The target was a nucleotidyltransferase family protein.

Target sequence: MDGTDAATLLRAERIPAEAARLVGSAAEQSLLLRITGSVAVHLHCPRHNALMRALGRRPFYDIDFWGRDRDHQRIDTFFLTQGYLADPAARGLREWGIKRQIFAHPETGIKIDVFMDTLVMAHSIKFADRLELADPCISLADLLLSKLQIHEMTANDLIDLTVLLGEHRIGLQSAGQIDLNRIRDVLCDDWGFWYSADLNLALLHDSVQRHGVDPVLAARVRTQIETLRAHLAEAPKSRRWKMRAKVGTRKRWYQQVDEVS

Starting binder sequence: MSEEDKKFEEKKEELLEILDELMDIKKKYGKKLPQGTDYVVYFLYQLFVTMIKTKNRGKSVRELKEILQKEMEDFLKELRKRQKRREKRR

Predicted structure:
């Protein structure tokens, strides 16, 4: 018996609906928030939501947002007006230079995590000037990058990548496609990130034929991976990329990050 | 001042000293610091939050929220003051 009871189905739609509501409410005050993470995959991949559940994708408990650091005080005030309480310890990280805010709703139990200007995980993604490219979520390209930067991917991450690459084409048209220009701009300027992304794409390529993924979807995902890897191998690299590549794996290429959850 | 109050203030002072030193090290080394350092810093702030919650066990959720906000702001304000004094001495 899987976990598809009425309460699980309600959470499966309640959390994405709350995330979209928060983006809309913030927009009414000209406050720019965008959904990222697994909720963004759910919202970007409506054709594969049932498949994600069948593959054992966990129900949502958290909502992740990207925002601008210059708005950090307005973001605090906004979430307070929405019934959320700020995490006091996360305020101390700001003094340390980490631009991240955490909230929780005492009645619903929903946890909010807001990353500001730059996602700093195993690799860094600068996004402050990219929040208007899609609504209510971050762009498909930035969402793909956020998954490809993970150092040790979980089963949930692999499911997310499978449906993201299965539902959306990589191409040069920003509307309705995963923008290859963005992927190249980031990875061809950052050897460590490029290397991690290539390892993750290879891992997915080898593992996409898991139980419950039909051969047509698996073939589509493998073809997209092969195409992306070819583009990244052949694309011009920056001077910074080339210099770092000379050191290679002799120096750790990813940042060590502890999950705060 | 009670014994509990004295112990709280001593632990708070220890955390301020540790964080002040870590911030000075951060200024010296910048991005060269390991990313795991960020988790250590978050953990130290979590310890202070836990100390406040322990001292105020039995207070309402609303009262505790107000106390946490005030105590953390005062803590960070003092840390900023210590950092400014270090900069003037250099």
């Amino acid at each position: 018996m899987d976990g598809t009871d009425a309460a699980t189905l309600l959470r499966a739609e309640r959390i994405p609906a709350e995330a979209a509501r928060l983006v809309g409410s913030a927009a009414e005050q000209s406050l720019l928030l965008r959904i990222t993470g697994s909720v963004a995959v759910h919202l970007h991949c409506p054709r594969h939501n049932a498949l994600m559940r069948a593959l054992g994708r966990r129900p949502f408990y958290d909502i992740d947002f990207w925002g601008r650091d210059r708005d950090h005080q307005r973001i605090d005030t906004f979430f307070l007006t929405q019934g959320y309480l700020a995490d006091p310890a996360a305020r101390g990280l700001r003094e340390w230079g980490i631009k991240r805010q955490i909230f929780a709703h005492p009645e619903t139990g929903i946890k909010i995590d807001v990353f500001m200007d730059t996602l700093v995980m195993a690799h860094s993604i600068k996004f402050a000037d990219r929040l208007e490219l899609a609504d209510p979520c971050i762009s498909l390209a930035d969402l793909l990058l956020s998954k490809l930067q993970i150092h040790e991917m979980t089963a949930n991450d692999l499911i997310d990548l499978t449906v993201l690459l299965g539902e959306h084409r990589i191409g040069l048209q920003s509307a309705g496609q995963i923008d290859l220009n963005r992927i190249r701009d980031v990875l061809c300027d950052d050897w460590g990130f490029w290397y991690s992304a290539d390892l993750n794409l290879a891992l997915l390529h080898d593992s996409v034929q898991r139980h419950g993924v039909d051969p047509v979807l698996a073939a589509r995902v493998r073809t997209q991976i092969e195409t992306l890897r070819a583009h990244l191998a052949e694309a011009p690299k920056s001077r910074r990329w080339k210099m770092r590549a000379k050191v290679g794996t002799r120096k750790r290429w990813y940042q060590q990050v502890d999950e705060v959850s | 001042m009670s014994e509990e109050d004295k112990k709280f203030e001593e632990k708070k002072e220890e955390l301020l000293e540790i964080l002040d030193e870590l911030m000075d090290i951060k200024k010296k080394y910048g991005k060269k610091l390991p990313q795991g350092t960020d988790y250590v810093v978050y953990f130290l702030y979590q310890l202070f939050v836990t100390m406040i919650k322990t001292k105020n066990r039995g207070k309402s959720v609303r009262e505790l929220k107000e106390i946490l906000q005030k105590e953390m702001e005062d803590f960070l304000k003092e840390l900023r003051k210590r950092q400014k004094r270090r900069e003037k001495r250099r």

All structures and binding effects here were computed, and experiments might show otherwise.

Following L68->A, the binder was predicted to hold the target better than the starting design did. Position 68, in the binder's third helix, lay against target P88 both as leucine and as alanine. The smaller side chain may have let the helix sit more comfortably against the rigid proline ring, though the contacts alone did not explain the gain. This mutant became the working design.

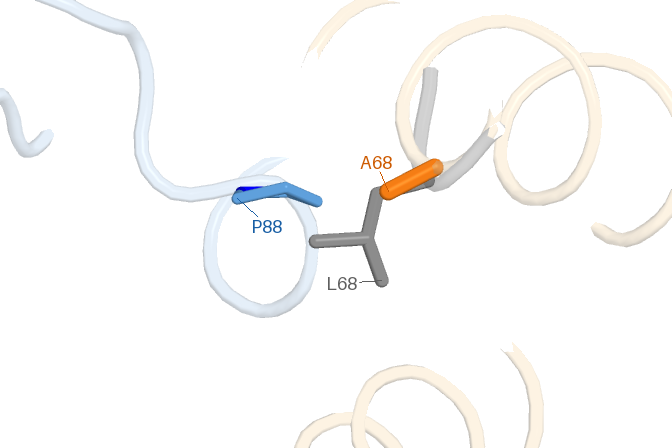
Binder L68->A beside target P88, with the old side chain in gray, the new one in orange and the target in blue. Throughout, dashed lines are the polar contacts of just the one model drawn; some don't hold up in repeat predictions, and the text doesn't count them.

The mutant carrying D38->Y outperformed the working design in predicted binding. In the binder's second helix, D38 had hydrogen-bonded to target W96 and rested against both W96 and I98. The tyrosine kept only the I98 contact. Binder K26 and Y45 also lost their hydrogen bonds to the target backbone at W96 and G92, respectively, and binder M23 left target E95. These losses did not account for an improvement, but removing a negative charge from beside two hydrophobic residues may have outweighed them. The change was carried forward.

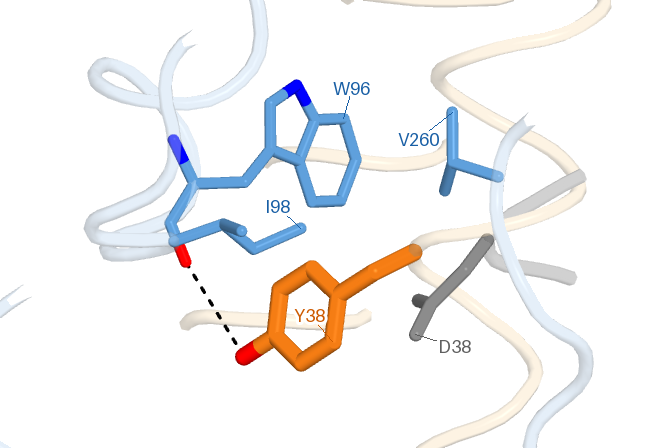
Binder D38->Y with target W96, I98 and V260.

The T37->F + L76->V mutant was a keeper, with better modelled binding than the working design. In the second helix, binder T37 had made no lasting contact, whereas the phenylalanine reached target W96. In the third, shortening binder L76 to valine exchanged target R91 and G92 for E95. Binder L19, M23 and V41 also picked up target W96, E95 and L93, respectively. Meanwhile, binder Q35 and V49 parted from target Q255 and A89, and binder Q69 lost a hydrogen bond to the backbone of target A86. A fuller hydrophobic enclosure of the tryptophan was a plausible reason for the gain, but neither change was tested alone, so neither could take the credit.

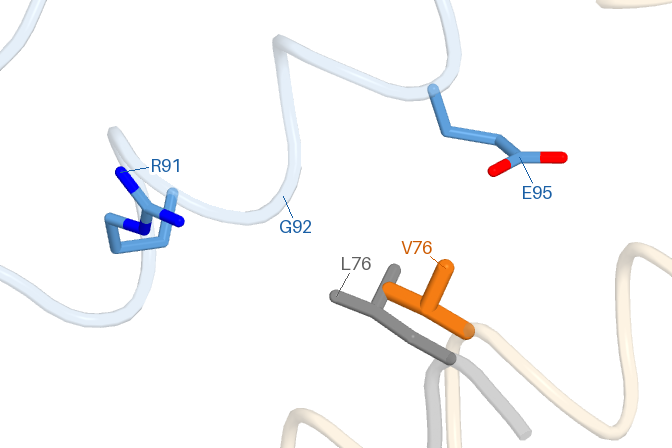
Binder L76->V with target R91, G92 and E95.

The predicted interface for L22->I + Y42->T was far worse than that of the working design. Binder position 22, in the first helix, still touched target W96 as isoleucine. In the second helix, binder Y42 had hydrogen-bonded to target D87 and lain across D87, A89, A90 and L93. The much shorter threonine gave up all of these and met only target V260, while binder V49 regained target A89. Losing the tyrosine's ring and far-reaching hydroxyl looked like the likelier cause, although a cost from the isoleucine could not be excluded. Neither change was kept.

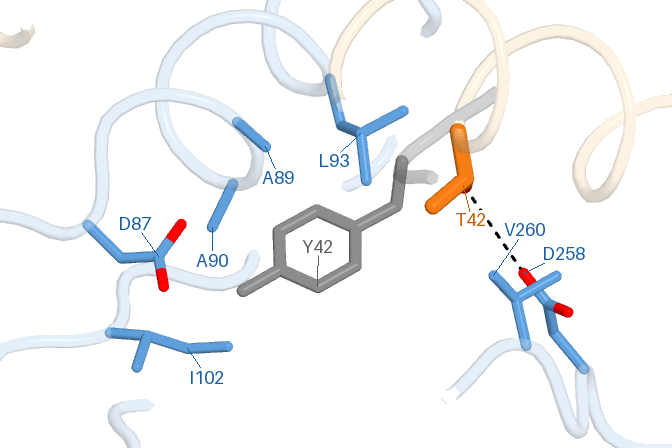
Binder Y42->T with target D87, A89, A90, L93 and V260 among the surrounding residues.

After L22->V alone, the target was expected to be bound less well than by the working design. The valine still touched target W96, so a missing contact did not explain the decline. Valine is shorter than leucine and branches close to the backbone, which may have loosened the fit against the indole ring or suited the helix less well. Isoleucine shares that branching. Binder L22 stayed.

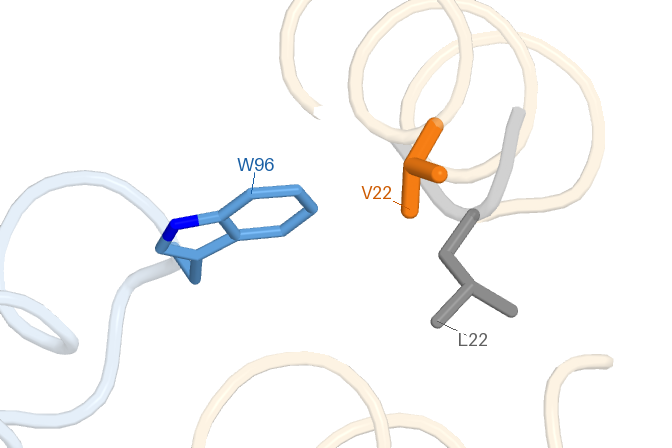
Binder L22->V beside target W96.

The binder carrying Q46->Y fell far short of the working design in predicted binding. Q46, in its second helix, had only grazed target A89. With tyrosine there, the binder could not be placed reliably on the target, so there were no new contacts to interpret. One possibility was that a bulky, rigid ring found no room where the flexible glutamine had fitted. The change was dropped.

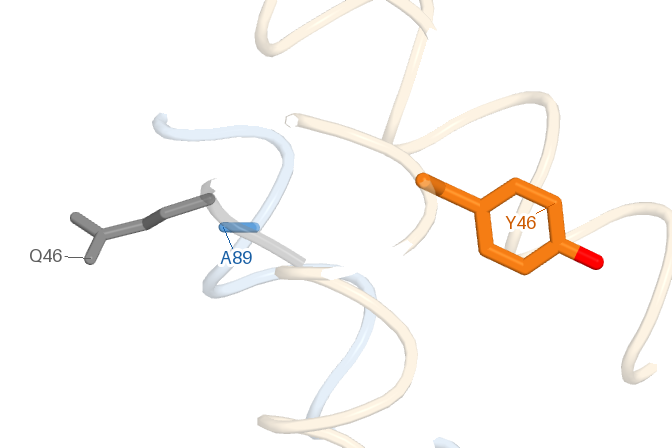
Binder Q46->Y near target A89, with the mutant laid onto the earlier design's pose.

The Y38->L mutant brought no real gain or loss in modelled binding. In the working design, binder Y38 by now touched target W96 as well as I98. Leucine preserved both contacts and added target D258, including a backbone hydrogen bond. Binder F37 also formed a backbone hydrogen bond with that aspartate, binder Q35 hydrogen-bonded to target Q256, and binder Y42 reached target V260. The tie suggested that position 38 did not need an aromatic ring, and that these additions along the target's C-terminal tail were worth little overall. Y38 was retained.

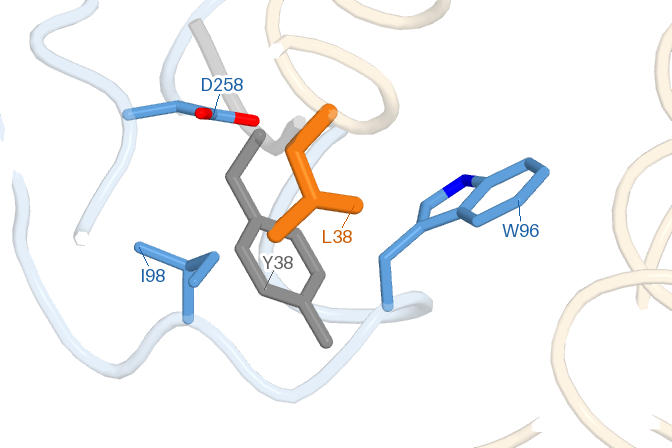
Binder Y38->L with target W96, I98 and D258.

For K65->N, the computed interface was better than that of the working design. Binder K65, in the third helix, had leaned on target L85. Asparagine kept that contact and added a hydrogen bond to the backbone of target A86. Nearby, binder Q69 bonded to the same residue's backbone and settled against target P88, while binder R62 formed a salt bridge with target E107. A short, neutral amide seemed better suited than a long lysine to the exposed backbone of this loop, and may have helped its neighbours engage. The change joined the working design.

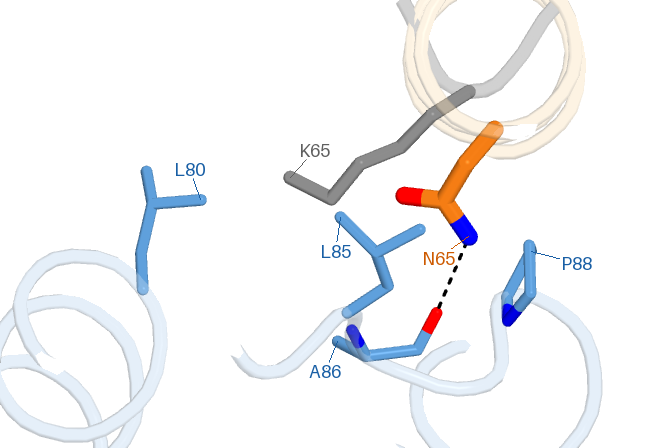
Binder K65->N with target L80, L85, A86 and P88.

Following V41->R, predicted binding was far weaker than for the working design. Binder V41, in the second helix, had nestled against target L93 and W96, and arginine kept only W96. The first helix lost contacts too, as binder L19 and L22 came away from target W96 and binder M23 from target E95, although binder V49 gained target A89. A long, charged side chain in this hydrophobic cluster probably disrupted the pocket around the tryptophan. V41 stayed.

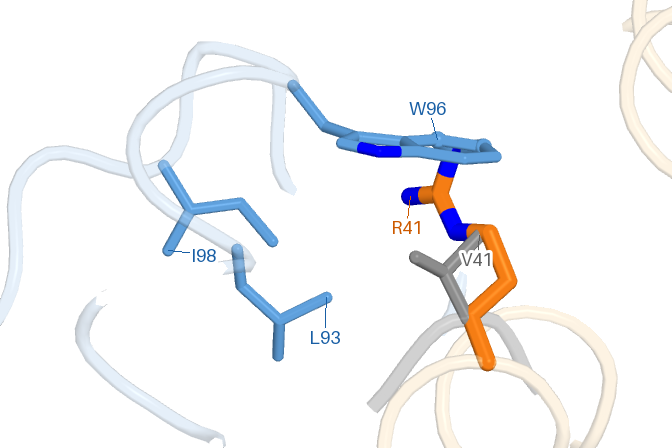
Binder V41->R with target L93, W96 and I98.

The mutant with R62->W roughly matched the working design in predicted binding. Binder R62, in the third helix, had rested on target L85 and P106, hydrogen-bonded to the backbone of G83 and paired with E107. Tryptophan kept the nonpolar contacts and lost the polar ones. Binder Q35, V61 and R80 gained contact with target V257, P106 and E95, respectively, while binder M23 lost E95. Either the added packing offset the lost bonds, or those bonds had contributed little. The change was not carried forward.

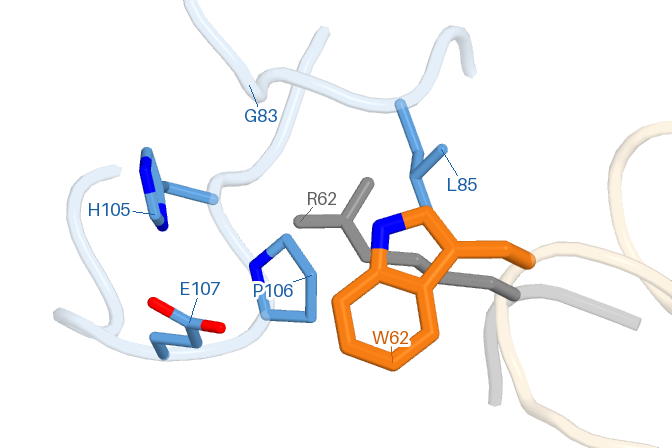
Binder R62->W with target G83, L85, H105, P106 and E107.

The Q69->E mutant was neither a gain nor a loss in computed binding. Binder Q69, in the third helix, had touched target P88 and hydrogen-bonded to target R91 and the A86 backbone. Glutamate stayed on P88 and made a salt bridge with R91 but gave up the backbone bond, consistent with losing the amide's donor group. Binder Y39 also met target E259. One polar interaction appeared to have been traded for another of similar value, and Q69 remained.

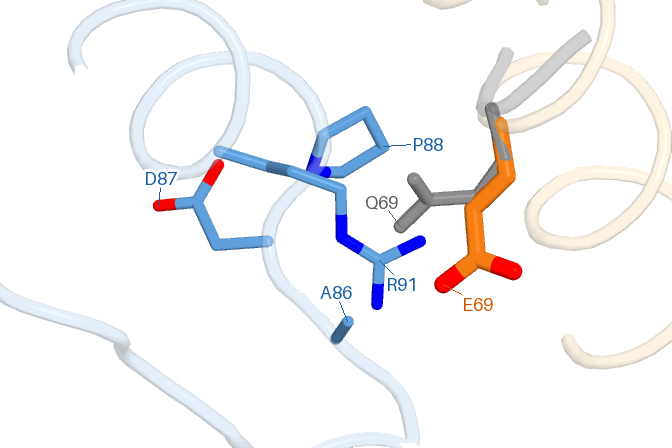
Binder Q69->E with target A86, D87, P88 and R91.

The modelled interface for V61->M was about equal to that of the working design. Binder V61, in the third helix, had only brushed target L85 and P106, whereas the longer methionine rested on P106. Binder R80 gained packing against target E95, and binder Q69 lost its hydrogen bond to target R91. The position seemed too peripheral for extra reach to matter much, and the valine was kept.

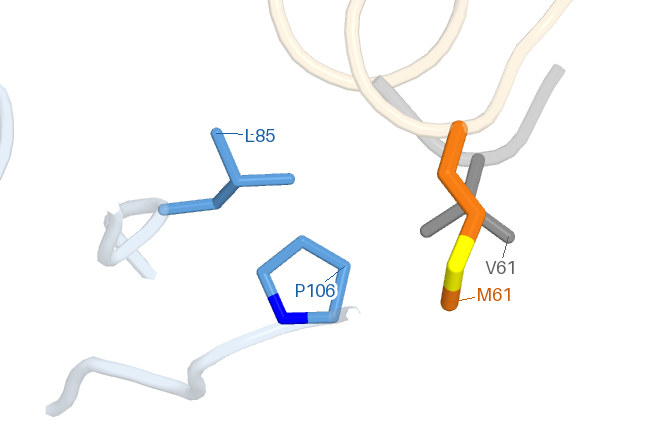
Binder V61->M with target L85 and P106.

With Y38->H, the target was predicted to be bound about as well as by the working design. Histidine touched target I98 but no longer W96, while binder K26 recovered its hydrogen bond to the backbone of target W96. Tyrosine, leucine and histidine had thus performed alike, and aspartate worse than tyrosine. That pattern suggested a preference for a larger, mostly uncharged side chain beside target I98, with little regard for its exact shape. Y38 again stayed.

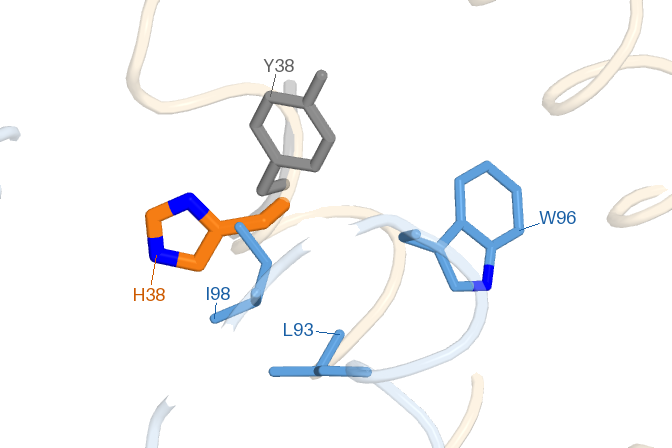
Binder Y38->H with target L93, W96 and I98.

The binder carrying Q69->W ran about level with the working design in predicted binding. The large ring spread over target D76, A86, D87, P88 and R91 but made neither of the glutamine's hydrogen bonds. Binder Y45 regained its bond to the backbone of target G92, and binder V49 and M72 picked up target A89 and R91. However, binder Y45 left target L93 and binder L79 left target W96. The broader packing apparently only made up for what was lost, and the change was not adopted.

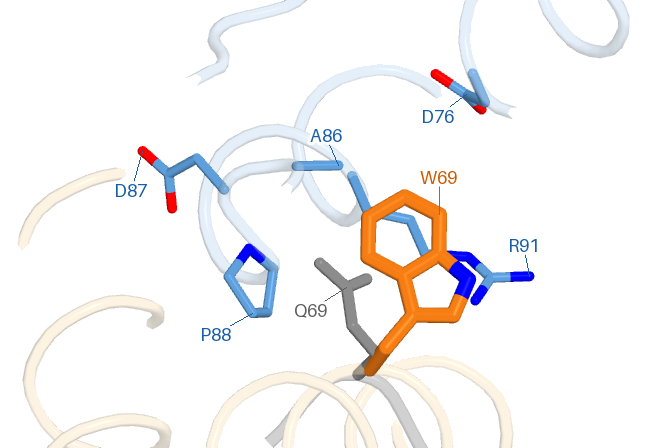
Binder Q69->W with target D76, A86, D87, P88 and R91.

The best design overall carried T37->F + D38->Y + K65->N + L68->A + L76->V. It was predicted to bind far better than the starting design, and its interface was modelled with confidence.

Final binder sequence: MSEEDKKFEEKKEELLEILDELMDIKKKYGKKLPQGFYYVVYFLYQLFVTMIKTKNRGKSVRELNEIAQKEMEDFVKELRKRQKRREKRR

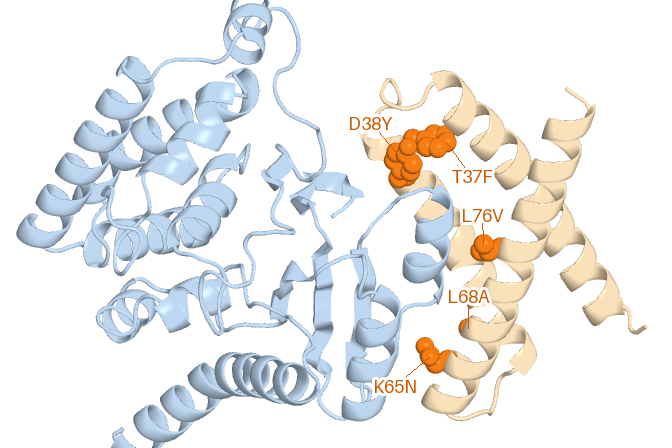
The whole final complex, with the target in pale blue, the binder in pale orange and the side chains that differ from the start as orange spheres.

Taken together, the predictions favored a hydrophobic pocket around target W96, lined by binder L19, L22, M23, K26, F37, Y38, V41, Y45 and L79. Within it, they preferred leucine at 22, a compact nonpolar residue at 41, and a sizeable, mostly neutral one at 38. F37 was supported only in combination with V76. Beside the pocket, the best design kept binder Y42, whose ring covered target A89, A90 and L93 while it hydrogen-bonded to D87.

Along the binder's third helix, the predictions favored a small residue at 68 against target P88 and a short amide at 65 to meet the backbone of target A86. Binder positions 61, 62 and 69 accepted the replacements tried without benefit. The changes to avoid were a long, charged side chain at 41, a bulky ring at 46, aspartate at 38, valine at 22, and isoleucine at 22 paired with threonine at 42.